Engineer: The target is a putative quinol monooxygenase from Actinomycetes, possibly one domain of it. The site mixes oily side chains, acidic ones and a proline-rich loop. How does a nanobody cover the greasy parts while satisfying the polar groups among them?

The target sequence: MTAITVIARLTAREGQEDAVRAMSVSLVEPSRSEEGNLSYRTYNDATDARRWVVVEEWESREAFDRHLSSPHMASAFEAGAMLLDSPPVELIVATDDHARVDAPS

The starting nanobody: QVQLVESGGGLVQPGGRLRLSCAASGFTTGFYSIQWYRQSPGTERELVAAITISKGTADYGDSVKGRFTISRDNAKTTVYLEMNSLKPEDTATYYCSARTWFDRYWGRGTQVTVSS

Co-folded model of the target and the binder:
Amino acid sequence: MTAITVIARLTAREGQEDAVRAMSVSLVEPSRSEEGNLSYRTYNDATDARRWVVVEEWESREAFDRHLSSPHMASAFEAGAMLLDSPPVELIVATDDHARVDAPS
Amino acid sequence: QVQLVESGGGLVQPGGRLRLSCAASGFTTGFYSIQWYRQSPGTERELVAAITISKGTADYGDSVKGRFTISRDNAKTTVYLEMNSLKPEDTATYYCSARTWFDRYWGRGTQVTVSS
């Protein structure tokens, strides 16, 4: 099994910043509790309250695919129908052998 | 090969009604939503209504609340926009759009004209 990193970007519709924050926060603990999740962190852009980035690590692509089918992700898609300007963007699938910048702990 | 085909546009008098249809095909996931947008010449596209295909959750733009209803058929392949109490300011090209987790698709649009 090869671990993967996923980066997703979200943009709240103007005026929906608080609702998107609530949705984004609500996904953290359920996602971290899934089998195969290694980490799940959500970030709000410091200069634009509408923009969010989620950085995720999963034990495998299969674990990430199960995440996308989970009840909490289905609920998030339901909520996002009128809340988001753009769909999430999957930016990176990386293995342990790929060069990347690790943050100090 | 996602396809979205709008129909049902036309000319109607103020106070009238129309029903738009969006036939959606080619999706490989049950997690998508259909939106109706509209655009008049010289303006940006305006989100009118949205519905999720899985649960049928609907929401509306402020300018159409109480007048427009979005729905889906039992087969979840066609989405309807019922437009009641139409006003001249509802005149626009109406576009069906679909959103998945990672992609967005657009139909070609159908014209609605509200004029006496």

Analyst: The structures and effects on binding here are a prediction model's educated guesses, not measurements. Numbering runs sequentially along each chain, with no antibody scheme. Each step is compared with the parent, the best design so far.

Engineer: What about F31→M? In the binder's CDR1, F31 rests on the target's S69 and A74.

Analyst: It is predicted to destabilize the complex. The variant has no reliable pose, so I can only infer that flexible methionine replaces a flat ring poorly.

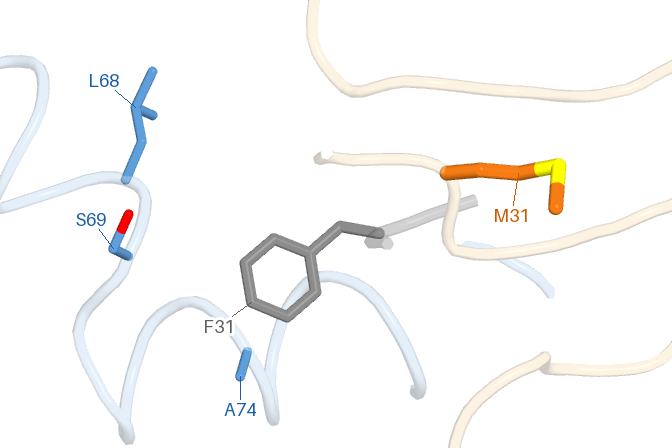
F31→M near target L68, S69 and A74, with the old side chain gray, the new one orange and target residues blue. Only one of the repeated predictions is pictured each time, with dashes for its possible hydrogen bonds; the description keeps to bonds found in a majority of the models.

Engineer: A50, in CDR2, touches the target's M82. What does A50→I do?

Analyst: This too is predicted to destabilize the complex, and its placement is uncertain. A branched side chain may need more room than there is beside M82.

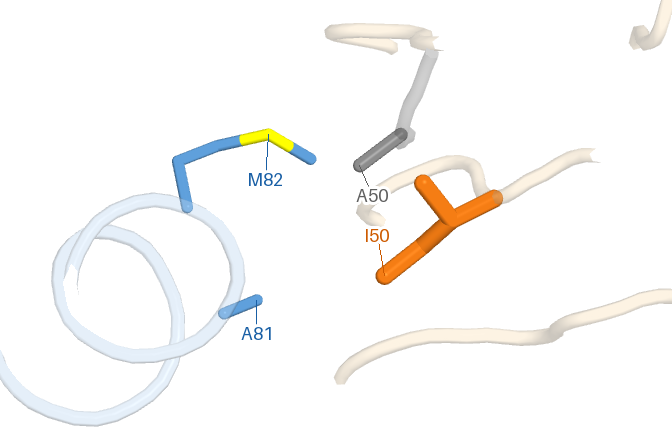
A50→I beside target A81 and M82.

Engineer: And K55→I/D103→L? K55 in CDR2 lies against the target's E78, while D103 in CDR3 has no lasting contact.

Analyst: The pair is expected to destabilize the complex. No trustworthy pose emerges. Losing a positive charge beside E78 could matter, but the edits can't be separated.

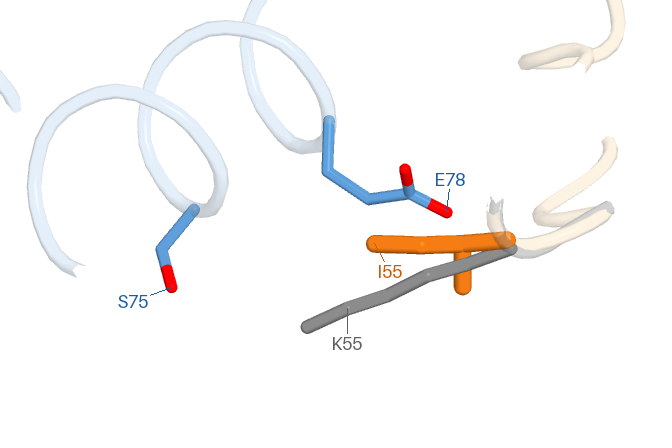
K55→I near target S75 and E78, with the variant laid onto the parent's pose.

Engineer: R99 in CDR3 hydrogen-bonds to the backbone of the target's G80. How does R99→W fare?

Analyst: It is predicted to stabilize the complex and is carried forward. Tryptophan spreads over the target's F77 and the loop from L84 to P88. The binder's W101 also reaches L68 and its R104 reaches P87, although S33 leaves F77. Broad ring packing, especially against prolines, probably outweighs the lost hydrogen bond.

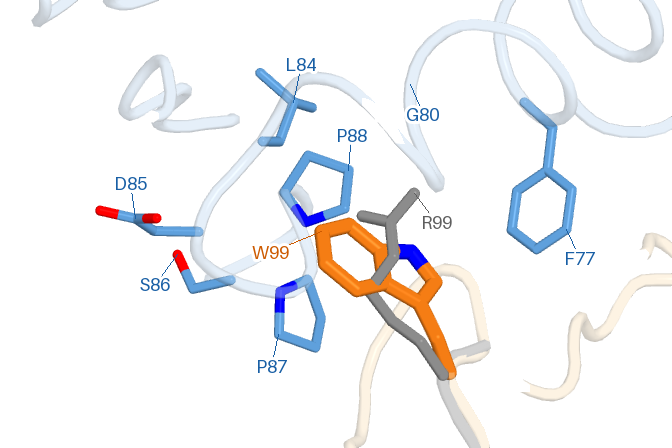
R99→W with target F77, G80 and L84 through P88.

Engineer: R104 in CDR3 now touches P87 and sits near the like charge of the target's R13. What happens with R104→E?

Analyst: The charge reversal is predicted to destabilize the complex. Glutamate still touches P87, but the binder's W101 loses its backbone hydrogen bond with the target's V89, and W99 leaves F77. Those changes may cost more than easing the repulsion gains.

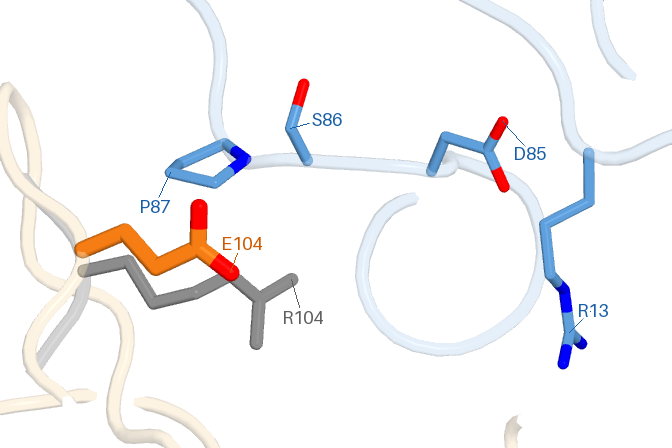
R104→E with target R13, D85, S86 and P87.

Engineer: The binder's D103 only grazes P87. Suppose D103→Y?

Analyst: The prediction is a destabilized complex. Tyrosine finds no steady partner, and W101 loses both L68 and its backbone bond to V89. The substitution may disturb CDR3 without offering any packing itself.

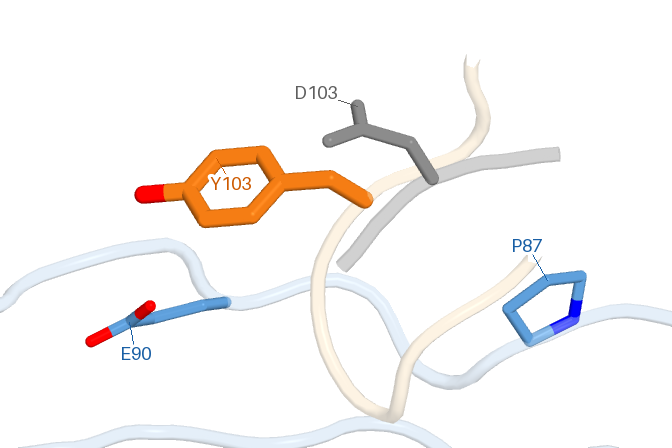
D103→Y near target P87 and E90.

Engineer: What of W99→E, where the binder's ring covers F77 and L84 through P88?

Analyst: Glutamate is predicted to destabilize the complex. It hydrogen-bonds to S86 and touches P88, but gives up the other contacts. A polar bond seems a poor trade for so much covered surface.

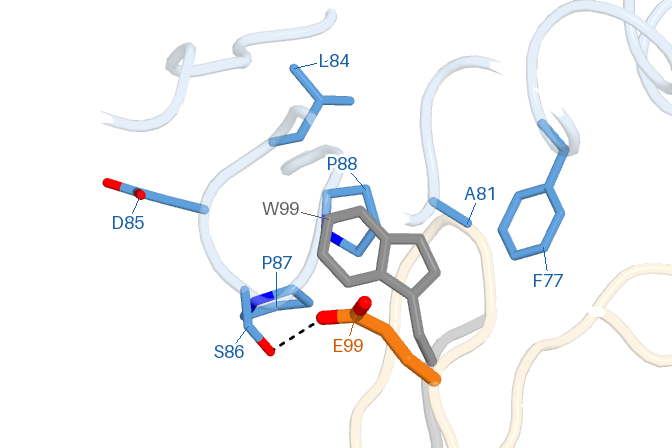
W99→E with target F77, A81 and L84 through P88.

Engineer: Take F31→I/W99→E, replacing the binder's ring on S69 and A74 as well as the one on that loop.

Analyst: Together they are predicted to destabilize the complex severely, with no dependable pose. W99→E alone does less harm, which suggests that isoleucine, like methionine, fails to substitute for F31.

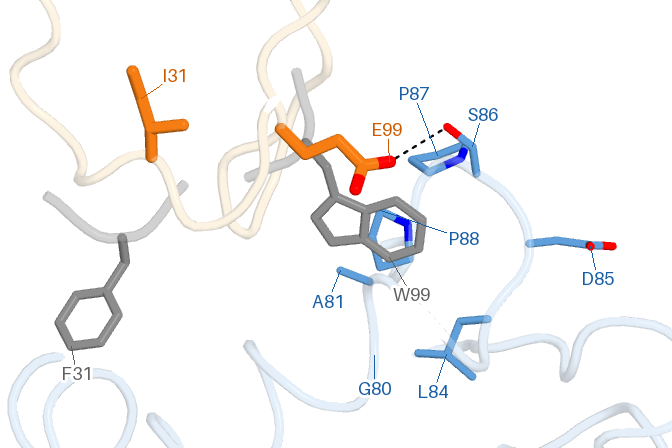
F31→I/W99→E, with target G80, A81 and L84 through P88 drawn.

Engineer: And W99→E/W101→M? Besides the loop contacts of W99, this involves W101 in CDR3, which touches the target's L68, M73, F77, P88 and V89 and bonds to the V89 backbone.

Analyst: A large destabilization is predicted, and the binder has no convincing placement. Removing both tryptophans probably strips too much nonpolar surface from CDR3.

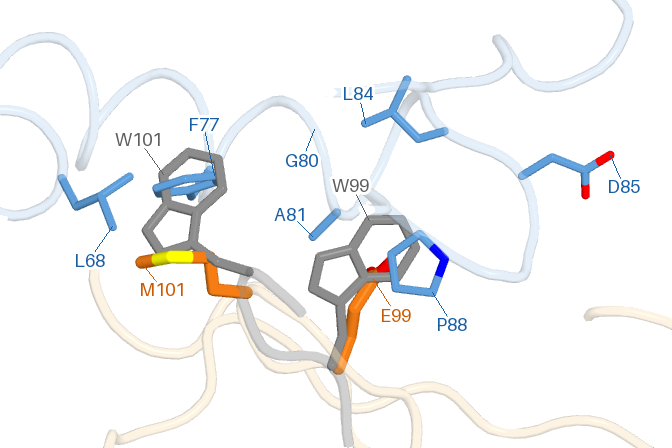
W99→E/W101→M with target L68, F77, G80, A81, L84, D85 and P88.

Engineer: Back at the binder's R104, on P87 and near R13, what does the neutral R104→N do?

Analyst: It is expected to destabilize the complex greatly. Asparagine keeps P87, but the pose shifts and W99 loses D85 and S86. As with glutamate, removing the like charge brings no net benefit, so arginine may help hold CDR3 in position.

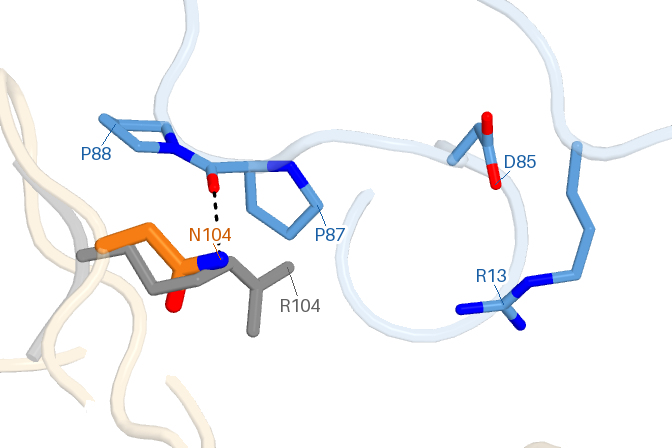
R104→N with target R13, D85, P87 and P88.

Engineer: G30 in CDR1 has no steady contact with the target. How about G30→S?

Analyst: Serine is predicted to stabilize the complex and joins R99→W in the parent. It makes no steady contact either, and W99 loses F77 and D85, so contacts don't explain the gain. Replacing glycine might restrain CDR1.

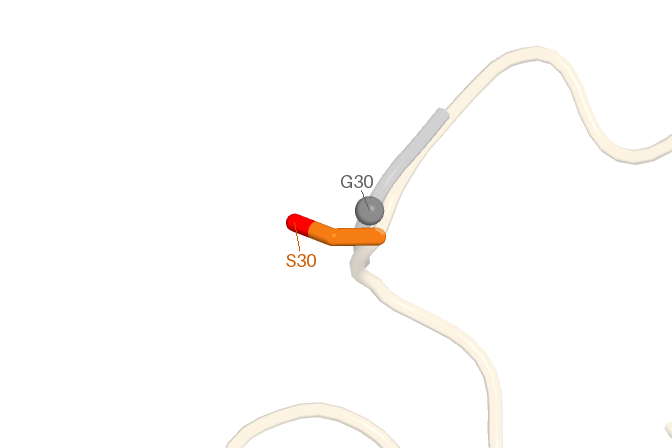
G30→S, with no target residue close enough to draw.

Engineer: In this parent, W101 touches the target's L68, M73, F77 and P88, with the backbone bond to V89. What follows from W101→L?

Analyst: The complex is predicted to be strongly destabilized. Leucine touches L68, F77 and V89, but loses M73, P88 and the backbone bond, while the binder's W99 leaves P88. In this setting, the smaller side chain apparently seats the loop less well.

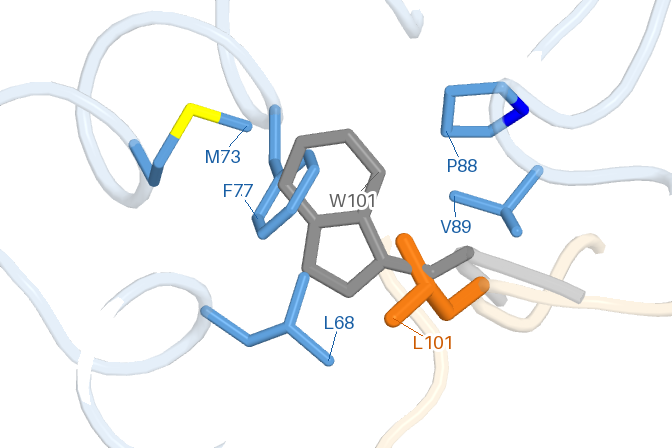
W101→L with target L68, M73, F77, P88 and V89.

Engineer: The binder's R104 now hydrogen-bonds to the backbone of D85, besides touching P87. What does R104→E do here?

Analyst: This time the predicted destabilization is large. P87 contact survives, but glutamate cannot donate that hydrogen bond and brings a negative charge toward the acidic D85, both plausible costs. The binder's F31 also leaves A74 and F77.

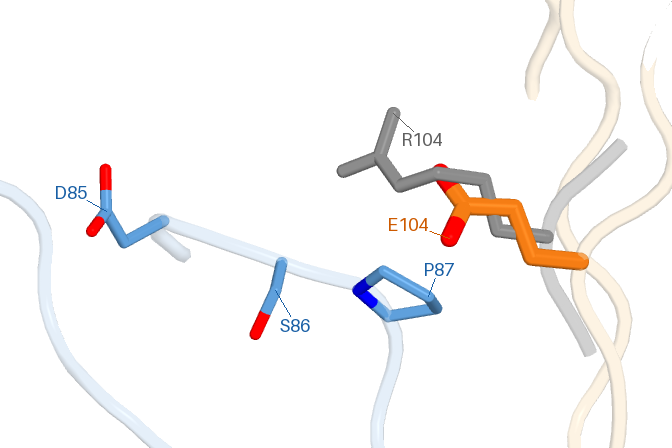
R104→E with target D85, S86 and P87.

Engineer: What about combining them as W101→L/R104→E, changing the ring on L68, M73, F77 and P88 and the arginine on D85 and P87?

Analyst: The combination is predicted to destabilize the complex, though less than either edit alone. Leucine keeps L68 and F77, glutamate keeps P87, and both hydrogen bonds to the target's backbone disappear. The contacts don't explain the milder penalty, but the effects evidently don't simply add.

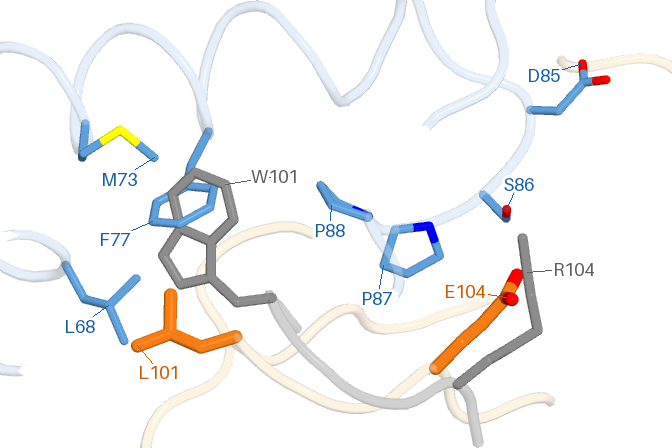
W101→L/R104→E with target L68, M73, F77 and D85 through P88.

Engineer: F102 in CDR3 sits against the target's F64, L68 and V89. And F102→W?

Analyst: The larger ring is predicted to destabilize the complex substantially. It retains L68 and V89 but loses F64, so this patch probably fits phenylalanine's shape better.

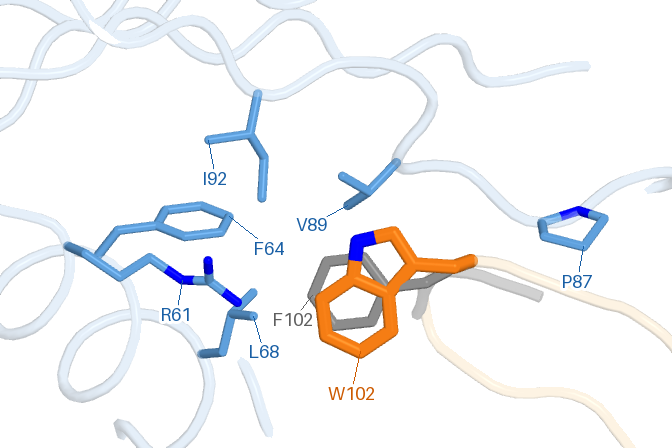
F102→W with target R61, F64, L68, P87, V89 and I92.

Engineer: T52 in CDR2 packs against the target's E78 and hydrogen-bonds to it. What does T52→Q give?

Analyst: A predicted destabilization. Glutamine still touches E78 but makes no hydrogen bond, and the binder's K55 loses E78 too. The short threonine likely holds its hydroxyl at a suitable distance.

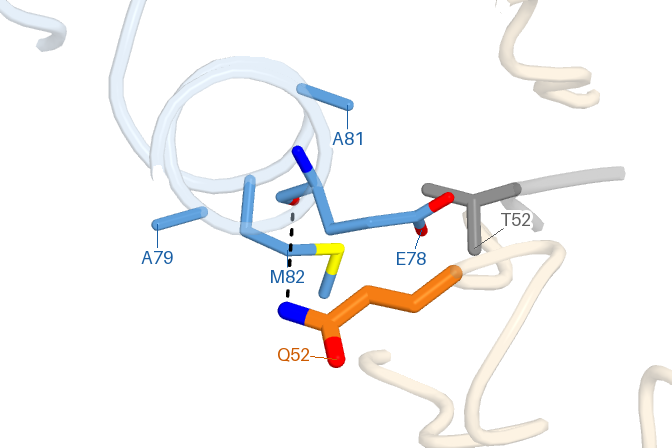
T52→Q with target E78, A79, A81 and M82.

Engineer: Consider I51→L/W101→L. I51 in CDR2 just brushes the target's M82, and W101 has its contacts with L68, M73, F77, P88 and the V89 backbone.

Analyst: This pair is predicted to stabilize the complex and becomes the parent. L51 has no steady contact, while L101 touches F77 and P88 and keeps the V89 backbone bond. In the binder's CDR1, F31 leaves A74 and F77, while Y32 settles on F77 and A81 and hydrogen-bonds to the A81 backbone. Since W101→L alone fares badly on the same parent, L51 seems to change how the loops sit. Its effect without L101 is unknown.

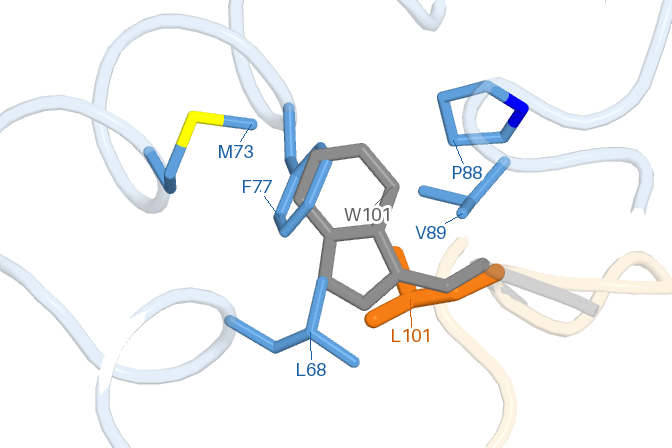
W101→L with target L68, M73, F77, P88 and V89.

Engineer: Which design comes out best overall?

Analyst: The one carrying G30→S/I51→L/R99→W/W101→L. It is predicted to form a far more stable complex than the starting design, with moderate confidence in the modelled interface.

Its sequence: QVQLVESGGGLVQPGGRLRLSCAASGFTTSFYSIQWYRQSPGTERELVAALTISKGTADYGDSVKGRFTISRDNAKTTVYLEMNSLKPEDTATYYCSAWTLFDRYWGRGTQVTVSS

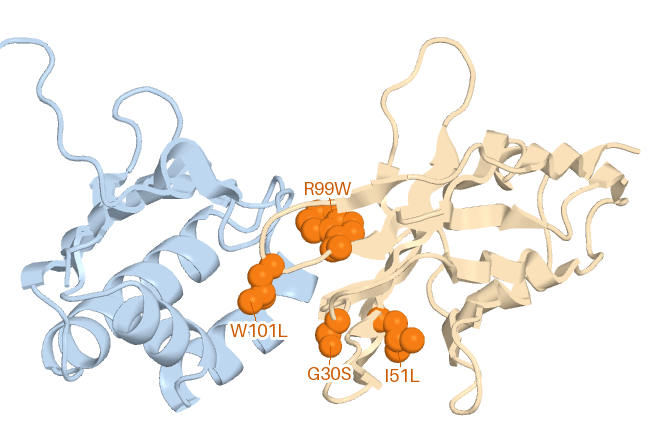
The whole final complex, with the target pale blue, the binder pale orange and side chains that differ from the start as orange spheres.

Engineer: So what does this target want from a binder?

Analyst: The predictions favor a CDR3 with tryptophan at 99 on the target's D85 to P87, phenylalanine at 102 on L68, V89 and L91, and arginine at 104 bonded to the D85 backbone. Position 101 needs a hydrophobic side chain on F77 and P88, with its backbone bonded to V89, a bond kept in every favorable step from R99→W onward. Leucine serves there only alongside L51 among the variants tried.

On the target's helix, they favor the hydroxyls of the binder's T52 and T57 at E78, with K55 alongside and Y32 over F77 and A81. Serine at 30 helps without touching the target. They disfavor glutamate at 99, glutamate or asparagine at 104, methionine or isoleucine at 31, and the bulkier replacements tried at 50, 52, 102 and 103.